Tuning an antibody Fv against an LprI-like domain protein

The starting design was an antibody Fv modelled against a largely helical surface of a lysozyme inhibitor LprI-like N-terminal domain-containing protein from Gammaproteobacteria. Every structure and binding outcome here was computed, and none was measured.

Target sequence: MNFMTKTTLALLATSGLAAALISPLANAAHPSFDCAKATHEAEQLICKDAELAELDQRLAELYATLMKHTPASQQGALKTEQRGWVKGRNDCWKSDDQRGCIKAEYRSRIKELKDR

Starting design: VH: EVQLVESGPALVKPTQTLTLTCSFSGFSLSTSPTLLSWIRQPPGKALEWLALIIDIRGKDYITYSSSLKTRLTISKDTSKSQVVLTMTNMDPVDTATYYCAREGESDPDGGVGFDLWGRGTLVTVSS VL: QPVLTQPPSASGTPGQRVTISCSGSSSIIADYEISWYQQVPGTAPKLLIYGDNKRASGVPDRFSGSKSATSASLAISGLQSEDEADYYCAATPLDGGDGAVFGGGTKLTVL

Predicted starting complex, target first:
Amino acid sequence: MNFMTKTTLALLATSGLAAALISPLANAAHPSFDCAKATHEAEQLICKDAELAELDQRLAELYATLMKHTPASQQGALKTEQRGWVKGRNDCWKSDDQRGCIKAEYRSRIKELKDR
Amino acid sequence: EVQLVESGPALVKPTQTLTLTCSFSGFSLSTSPTLLSWIRQPPGKALEWLALIIDIRGKDYITYSSSLKTRLTISKDTSKSQVVLTMTNMDPVDTATYYCAREGESDPDGGVGFDLWGRGTLVTVSS
Amino acid sequence: QPVLTQPPSASGTPGQRVTISCSGSSSIIADYEISWYQQVPGTAPKLLIYGDNKRASGVPDRFSGSKSATSASLAISGLQSEDEADYYCAATPLDGGDGAVFGGGTKLTVL
């Protein structure tokens, strides 16, 4: 889950991962959603792929920043966009090249959010 | 005044392709992000979600039911205010009322539902 | 695809309170938003409850929704004869997957 849902926002307070923070240099990327709860195969692939996880984190940061600067009356529309985008990203499981499909969706969405 | 209206054939023979049109008025898929779905209901049975489409700044995002994905195609025609569903290789078990439905705009703290439904169109698949 | 289970029927008398349950695995109920629909036979479904417990516009206060980790409930207080209908729960994934999953429906009879 990312910052687009209230359940995701509650789950991002996972301060109990102190033991897992000792491994490689501290800026290794992970996706914005809880991989322990990821049951969709597209999400599972994102969790296991460092490049896709980094793209997800970049997108989640852009989305969170955009949401903070979006007036309350328009936040519903932005959430609707993101819900639809996530569903489309996960539909990449139907592609012969799931990884390539997901990567292209992230790159396209990041560019689109930056242009706002 | 916001409306969705389904149209298509009432009778289809097995193996034929079904084409359904959802005509909408009172809103635009291209100027306000809206998730539009097709949902069917066999007579006396439960609702089954089929497909959805959303236009985000000129790009369509589409999802199909996993069990039916090889048979379904959804597209939109913004100039006609229409969304079209095509379902191939129809079978008598596909007899159902077919609805188009809109997911409403999310609350600031989350929450959506299908807040607008068409009246439905009954499609009978008869051998 | 996940399964939502509802009792096939429920009944009550006018003025009473009736609850209709919707159960599934804990990951389905907890990680999804629940909505509820009323369908009078021969008509399209009408949204009653979205976001687990929020009433749709125009829905009377006597309709309410709640959710726990493994189940959701629709409660109808002050039951009226026009509440006789089929009721469906739906679970919408918060961050991906297919679209909504519907329960099997509950036929409510007002005695």

Numbering runs sequentially along each chain. Binder residues carry VH or VL, and all others belong to the target.

CDR-H2 lay across the target helix around Gly84 and Trp85, with VH Arg57 forming a salt bridge to Glu112. CDR-H3 met Ala77, Lys79, Thr80 and Arg83. VL Asp31 paired with Lys37, and VL Asp98 made a backbone hydrogen bond to Lys87. This design was the first reference, the running best on which each round was built.

1. VH p.Tyr61Arg was combined with VL p.Asp95Leu and p.Asp98Gly. The tyrosine had rested on Trp85 and Gly88, VL Asp95 lay near the like-charged Glu43, and VL Asp98 bonded to Lys87. The set was a predicted loss for binding, so the reference stayed. The arginine kept the packing and paired with target Glu105, but CDR-H3 lost its hydrogen bonds to Lys79, which may have outweighed the new salt bridge.

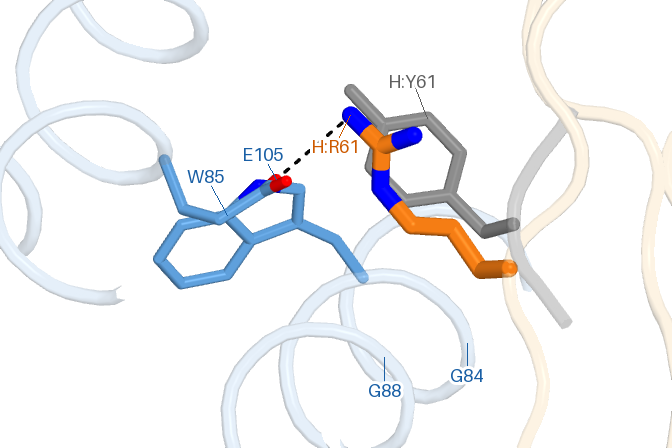
VH p.Tyr61Arg, with the old side chain gray, the new one orange, and target Gly84, Trp85, Gly88 and Glu105 blue. Dashes in these pictures mark polar contacts in a single prediction; only those that persist from model to model count as bonds in the text.

2. VH p.Val112Leu came with VL p.Asp95Tyr and p.Gly99Pro. The valine had packed against Arg83, the aspartate sat near Glu43, and the glycine grazed Lys87. The variant's predicted grip neither tightened nor loosened appreciably, and it was not kept. The leucine still met Arg83, whose salt bridge passed from VH Glu103 to VL Glu33, possibly an even trade.

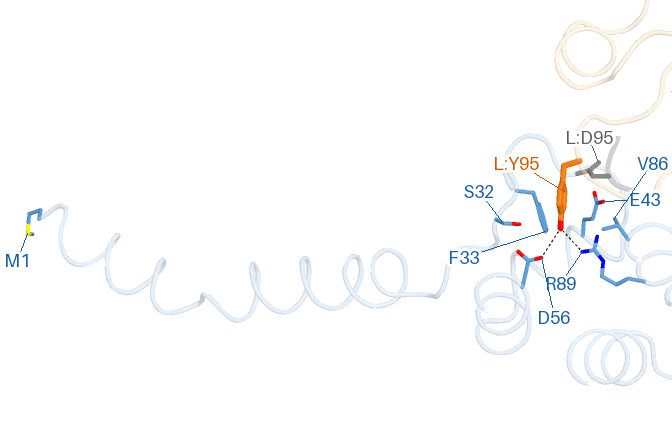
VL p.Asp95Tyr among target residues including Phe33, Glu43 and Val86.

3. VH p.Pro33Glu, p.Leu35Thr and p.Ser106Leu replaced a proline against Ala77 and Glu81, a leucine brushing Thr80 and Gly84, and a serine contacting Lys79 and Thr80. The modelled interaction suffered greatly, and the set was dropped. No reliable pose emerged, so repulsion between the new glutamate and target Glu81 is only a possible cause.

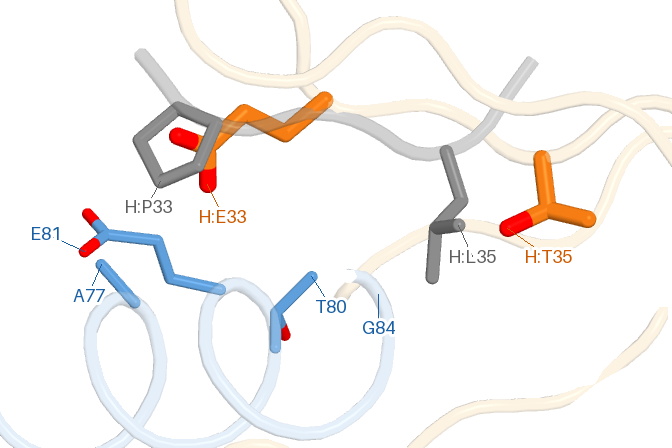
VH p.Pro33Glu and p.Leu35Thr with target Ala77, Thr80, Glu81 and Gly84.

4. VH p.Arg57Glu and p.Glu105Val joined VL p.Lys54Trp. The arginine had paired with Glu112 near Arg116, the glutamate touched Ala77, and the lysine had no steady partner. Had these gone ahead, the reference was predicted to remain by far the better binder. The variant could not be placed with confidence, but reversing a charge opposite Glu112 plausibly turned attraction into repulsion.

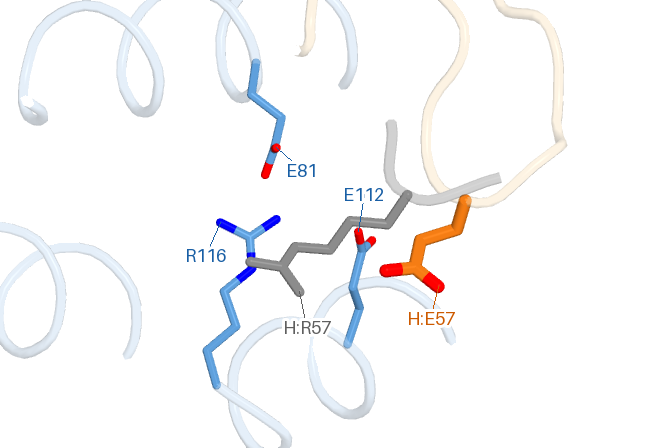
VH p.Arg57Glu with target Glu81, Glu112 and Arg116.

5. VH p.Ile56Phe, p.Ser106Tyr and p.Asp107Tyr altered an isoleucine lying on Glu81 and Trp85 and two loop residues holding Lys79. Due to these substitutions, the predicted interaction was severely undermined, and the reference stood. The aromatic rings may have crowded the interface, though there was no dependable pose to show it.

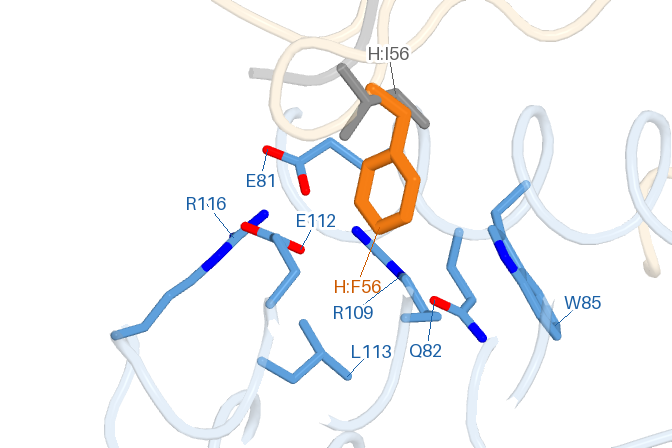
VH p.Ile56Phe, laid onto the earlier design's pose, with target residues including Glu81, Trp85 and Arg109.

6. VH p.Ile54Leu and p.Asp109Gly accompanied VL p.Leu94Lys. The isoleucine had sat against Thr80 and Gly84, the aspartate grazed Lys79, and the leucine brushed Met1 and Arg83. Versus the reference, the variant was expected to bind far worse and was discarded. Its placement was uncertain, leaving no contacts to explain the result.

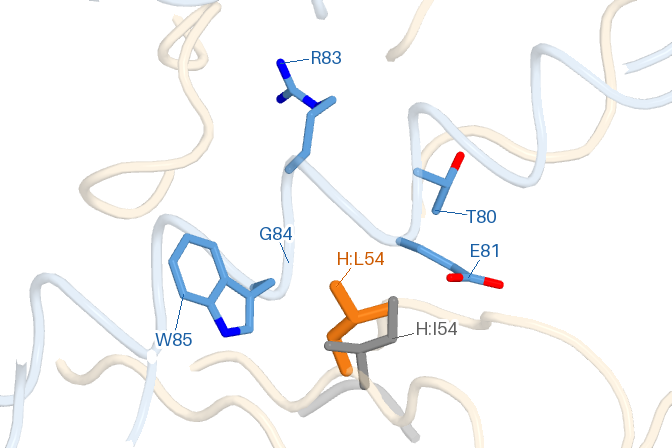
VH p.Ile54Leu, laid onto the earlier design's pose, with target residues including Thr80 and Gly84.

7. VH p.Ile54Tyr, p.Arg57Lys and p.Asp109Glu changed the residues facing Thr80 and Gly84, Glu112, and Lys79, respectively. They were a large computed loss for binding and were not kept. No trustworthy pose resulted. Glycine lets a partner approach a helix closely, so tyrosine may have been too bulky opposite Gly84.

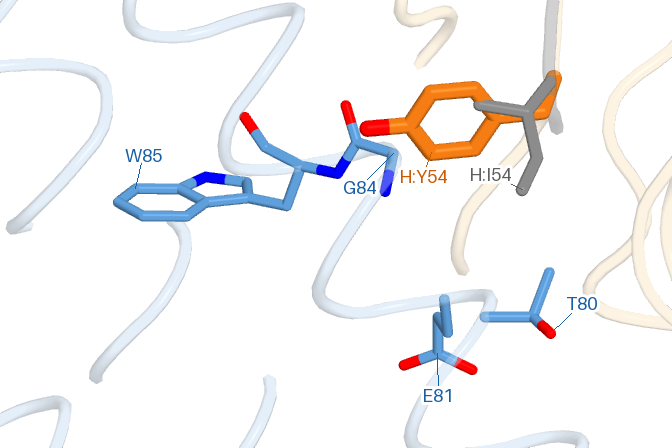
VH p.Ile54Tyr with target Thr80, Glu81, Gly84 and Trp85.

8. VH p.Ile54Met, with VL p.Leu94Arg and p.Asp98Glu, replaced residues that had packed on Gly84, brushed Arg83 and bonded to Lys87, respectively. The predicted grip loosened sharply, and the reference remained. The pose was again unresolved. Every replacement of VH Ile54 had fared badly, hinting that its branched shape suited this pose, although none was tested alone.

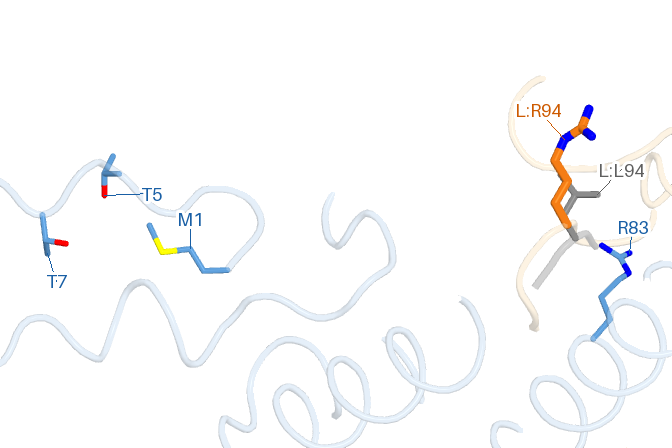
VL p.Leu94Arg with target Met1, Thr5, Thr7 and Arg83.

9. VH p.Val112Leu returned with VL p.Leu94Ile and p.Asp95Glu. The old valine had pressed on Arg83, the leucine grazed it and Met1, and the aspartate lay near Glu43. The modelled interaction benefited, and this variant became the reference. VL Glu95 lightly touched Phe33 and Val86, no longer close to Glu43. Arg83 gained backbone hydrogen bonds from VH Gly110 and VL Pro93 and switched its salt bridge to VL Glu33. Since round 2 shared that switch and VH Leu112 without a gain, the new hydrogen bonds are a likelier explanation.

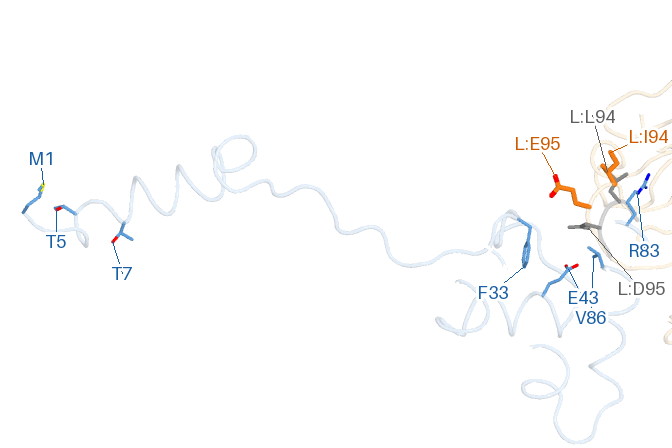
VL p.Asp95Glu and p.Leu94Ile with target residues including Phe33, Glu43, Arg83 and Val86.

10. VH p.Pro33Leu and p.Glu105Ser were tried with VL p.Gly97Leu. The proline had covered Ala77, Thr80 and Glu81, the glutamate now lacked a steady contact, and the glycine skimmed Glu43, Val86, Lys87 and Asn90. If these went ahead, the reference was predicted to be outperformed, so the variant took its place. The pose shifted: VL Leu97 lay against Arg83, Gly84 and Lys87, and VH Arg57 added a salt bridge to Glu81, while VH Ile54 and VH Ile56 lost packing. Leucine probably suited the aliphatic stems of Arg83 and Lys87, though its contribution was not isolated.

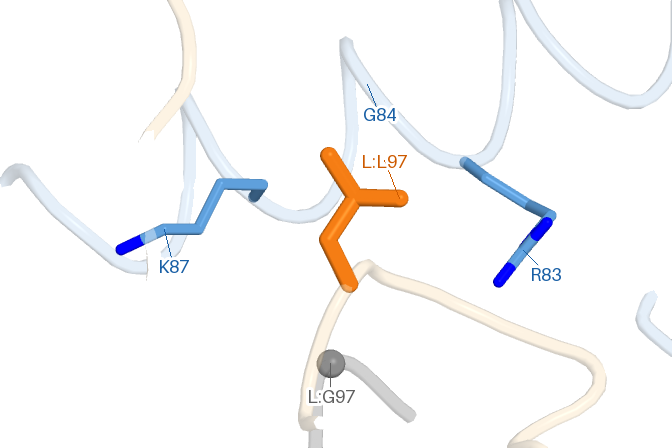
VL p.Gly97Leu with target Arg83, Gly84 and Lys87, the old binder laid onto the new pose.

11. VH p.Arg57Lys, p.Tyr61Asp and p.Ser105Tyr replaced the arginine bridging Glu81 and Glu112, the ring covering Gly84, Lys87 and Gly88, and a serine without steady contacts. Due to these changes, the computed interaction was badly undermined, and they were dropped. The lysine paired only with Glu112, and the aspartate sat near the like-charged Asp91. Losing both a salt bridge and the ring's packing probably mattered.

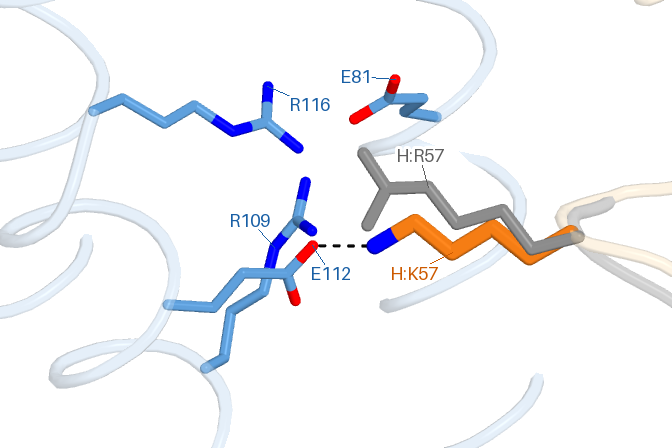
VH p.Arg57Lys with target Glu81, Arg109, Glu112 and Arg116.

12. VH p.Arg57Val and p.Pro108Thr came with VL p.Tyr32Trp. The arginine had held both glutamates, the proline touched Ser73 and shared a backbone hydrogen bond with Gly76, and the tyrosine had no lasting partner. Versus the reference, the variant was predicted to bind far worse and was set aside. None of the new residues engaged the target steadily, and Lys79 lost its links to VH Gly110 and VL Glu33, suggesting that several polar anchors gave way together.

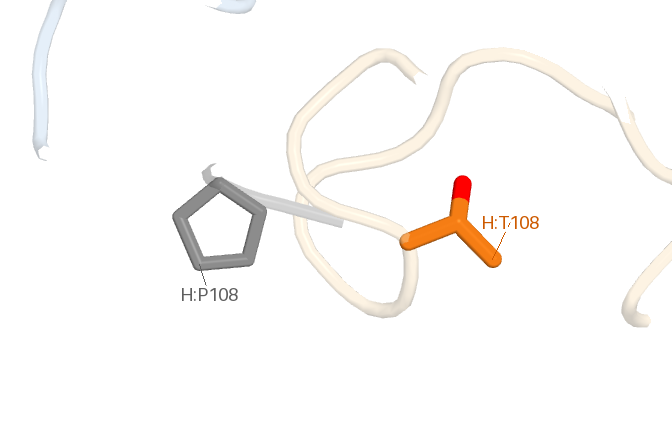
VH p.Pro108Thr, the old binder laid onto the new pose, with no target residue near enough to draw.

13. VH p.Asp109Val joined VL p.Ile94Asp and p.Leu97Glu. The aspartate had skimmed Ala72 and Gly76, the isoleucine grazed Arg83, and the leucine covered Arg83, Gly84 and Lys87. The set was a large predicted loss for binding and was rejected. The pose moved, with VL Glu97 now against His40, VL Asp94 making a backbone bond to Lys87, and VH Arg57 parted from Glu81. Despite its positive charges, this patch seemed to prefer nonpolar cover to added acids.

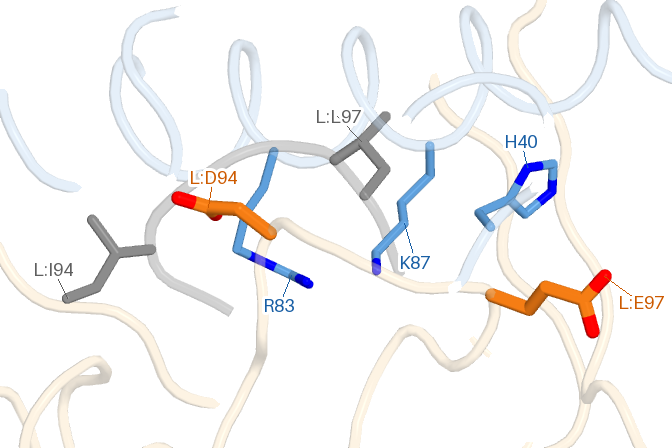
VL p.Ile94Asp and p.Leu97Glu with target His40, Arg83 and Lys87, the old binder laid onto the new pose.

14. VL p.Ser27Ala, p.Ile94Leu and p.Gly96Arg changed a serine against Lys37, an isoleucine brushing Arg83 and a glycine whose backbone bonded to Arg83. The modelled grip loosened greatly, so the reference held. VL Arg96 kept that bond, but hydrogen bonds to Gly76 and His40 disappeared, as did packing of VL Leu97 on Gly84. A bulky cation beside Arg83 may have unsettled the loop.

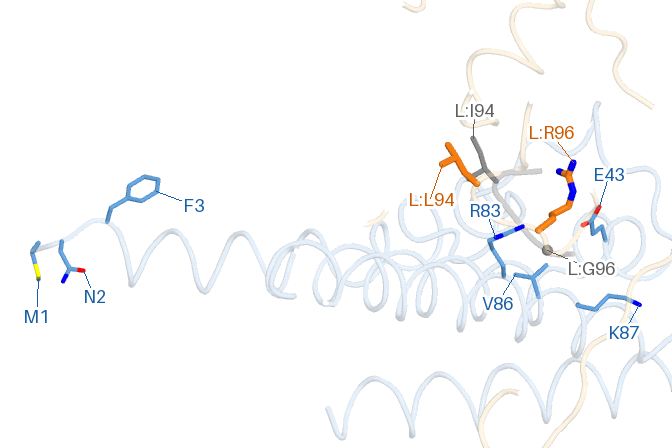
VL p.Gly96Arg and p.Ile94Leu with target residues including Glu43, Arg83, Val86 and Lys87.

15. VH p.Ile56Leu and p.Gly110His accompanied VL p.Asp31Asn. The isoleucine had lightly touched Thr80, Glu81 and Gly84, the glycine's backbone bonded to Lys79, and the aspartate paired with Lys37. The predicted interaction suffered heavily, and the set was not kept. The leucine settled on Gly84, apparently too little to offset the lost bonds to Lys79, Lys37 and Gly76.

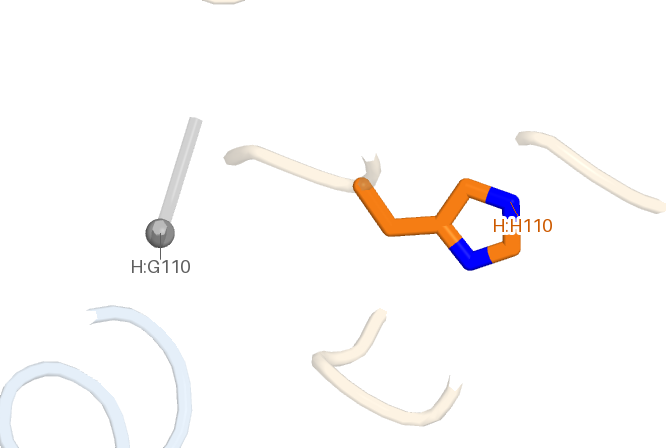
VH p.Gly110His, the old binder laid onto the new pose, with no target residue near enough to draw.

16. VH p.Tyr61Arg and p.Leu112Tyr were combined with VL p.Asp31Asn. The old tyrosine had covered Gly84, Lys87 and Gly88, the leucine lay on Lys79 and Arg83, and the aspartate held Lys37. Had these gone ahead, the reference was expected to remain much the better binder. VH Tyr112 added hydrogen bonds to Thr80, but VH Arg61 only skimmed the helix and the Lys37 salt bridge vanished, probably the greater costs.

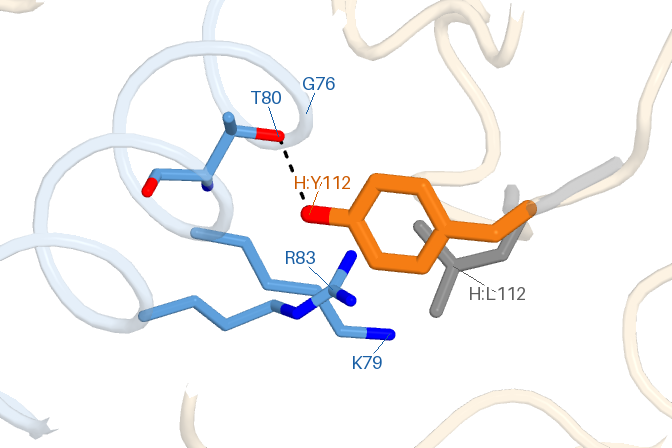
VH p.Leu112Tyr with target Gly76, Lys79, Thr80 and Arg83.

17. VH p.Leu112Trp came with VL p.Ala30Phe and p.Asp31Ile. The leucine had rested on Lys79 and Arg83, the alanine had no steady contact, and the aspartate paired with Lys37. Due to these substitutions, the modelled interaction was strongly undermined, and the reference stayed. Both new VL residues packed against Lys37 but could not balance its charge. The tryptophan met Thr80 and Arg83, and its bulk may explain the lost links to Ser73, Gly76 and Lys79.

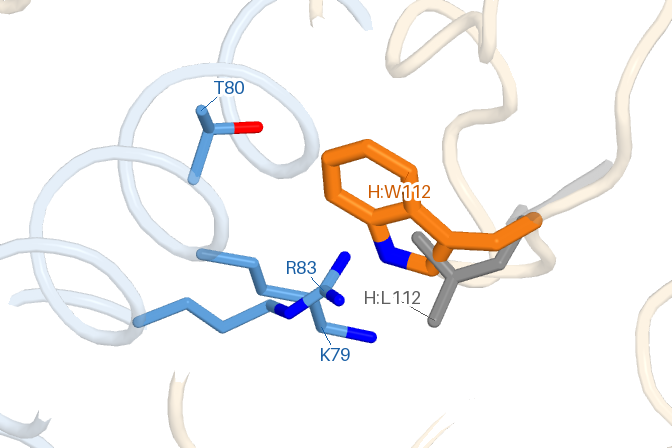
VH p.Leu112Trp with target Lys79, Thr80 and Arg83.

The best design was the reference from round 10, carrying VH p.Pro33Leu, p.Glu105Ser and p.Val112Leu with VL p.Leu94Ile, p.Asp95Glu and p.Gly97Leu. It was predicted to bind far better than the start, with a confidently modelled interface.

Final design: VH: EVQLVESGPALVKPTQTLTLTCSFSGFSLSTSLTLLSWIRQPPGKALEWLALIIDIRGKDYITYSSSLKTRLTISKDTSKSQVVLTMTNMDPVDTATYYCAREGSSDPDGGLGFDLWGRGTLVTVSS VL: QPVLTQPPSASGTPGQRVTISCSGSSSIIADYEISWYQQVPGTAPKLLIYGDNKRASGVPDRFSGSKSATSASLAISGLQSEDEADYYCAATPIEGLDGAVFGGGTKLTVL

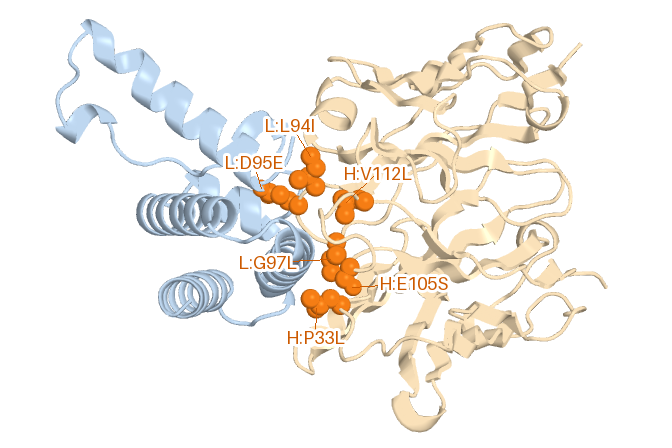
The final complex, with the target pale blue, the binder pale orange and side chains that differ from the start as orange spheres.

For this target, the predictions favored nonpolar cover along the helix from Ala77 to Gly88: leucines at VH 33, VH 112 and VL 97, and a tyrosine ring at VH 61 over the helix glycines. Around that patch they favored matched charges, with VH Arg57 bridging Glu81 and Glu112, VL Asp31 on Lys37 and VL Glu33 on Lys79. They also favored keeping VH Pro108, VH Gly110 and VL Gly96, whose backbones bonded to Gly76, Lys79 and Arg83.

Because substitutions came in groups, each preference is an inference. Within that limit, the predictions argued against replacing VH Arg57 or VH Tyr61, neutralizing VL Asp31, enlarging those loop glycines, placing aromatic rings at VH 112, or adding charge at VL 94 or VL 97.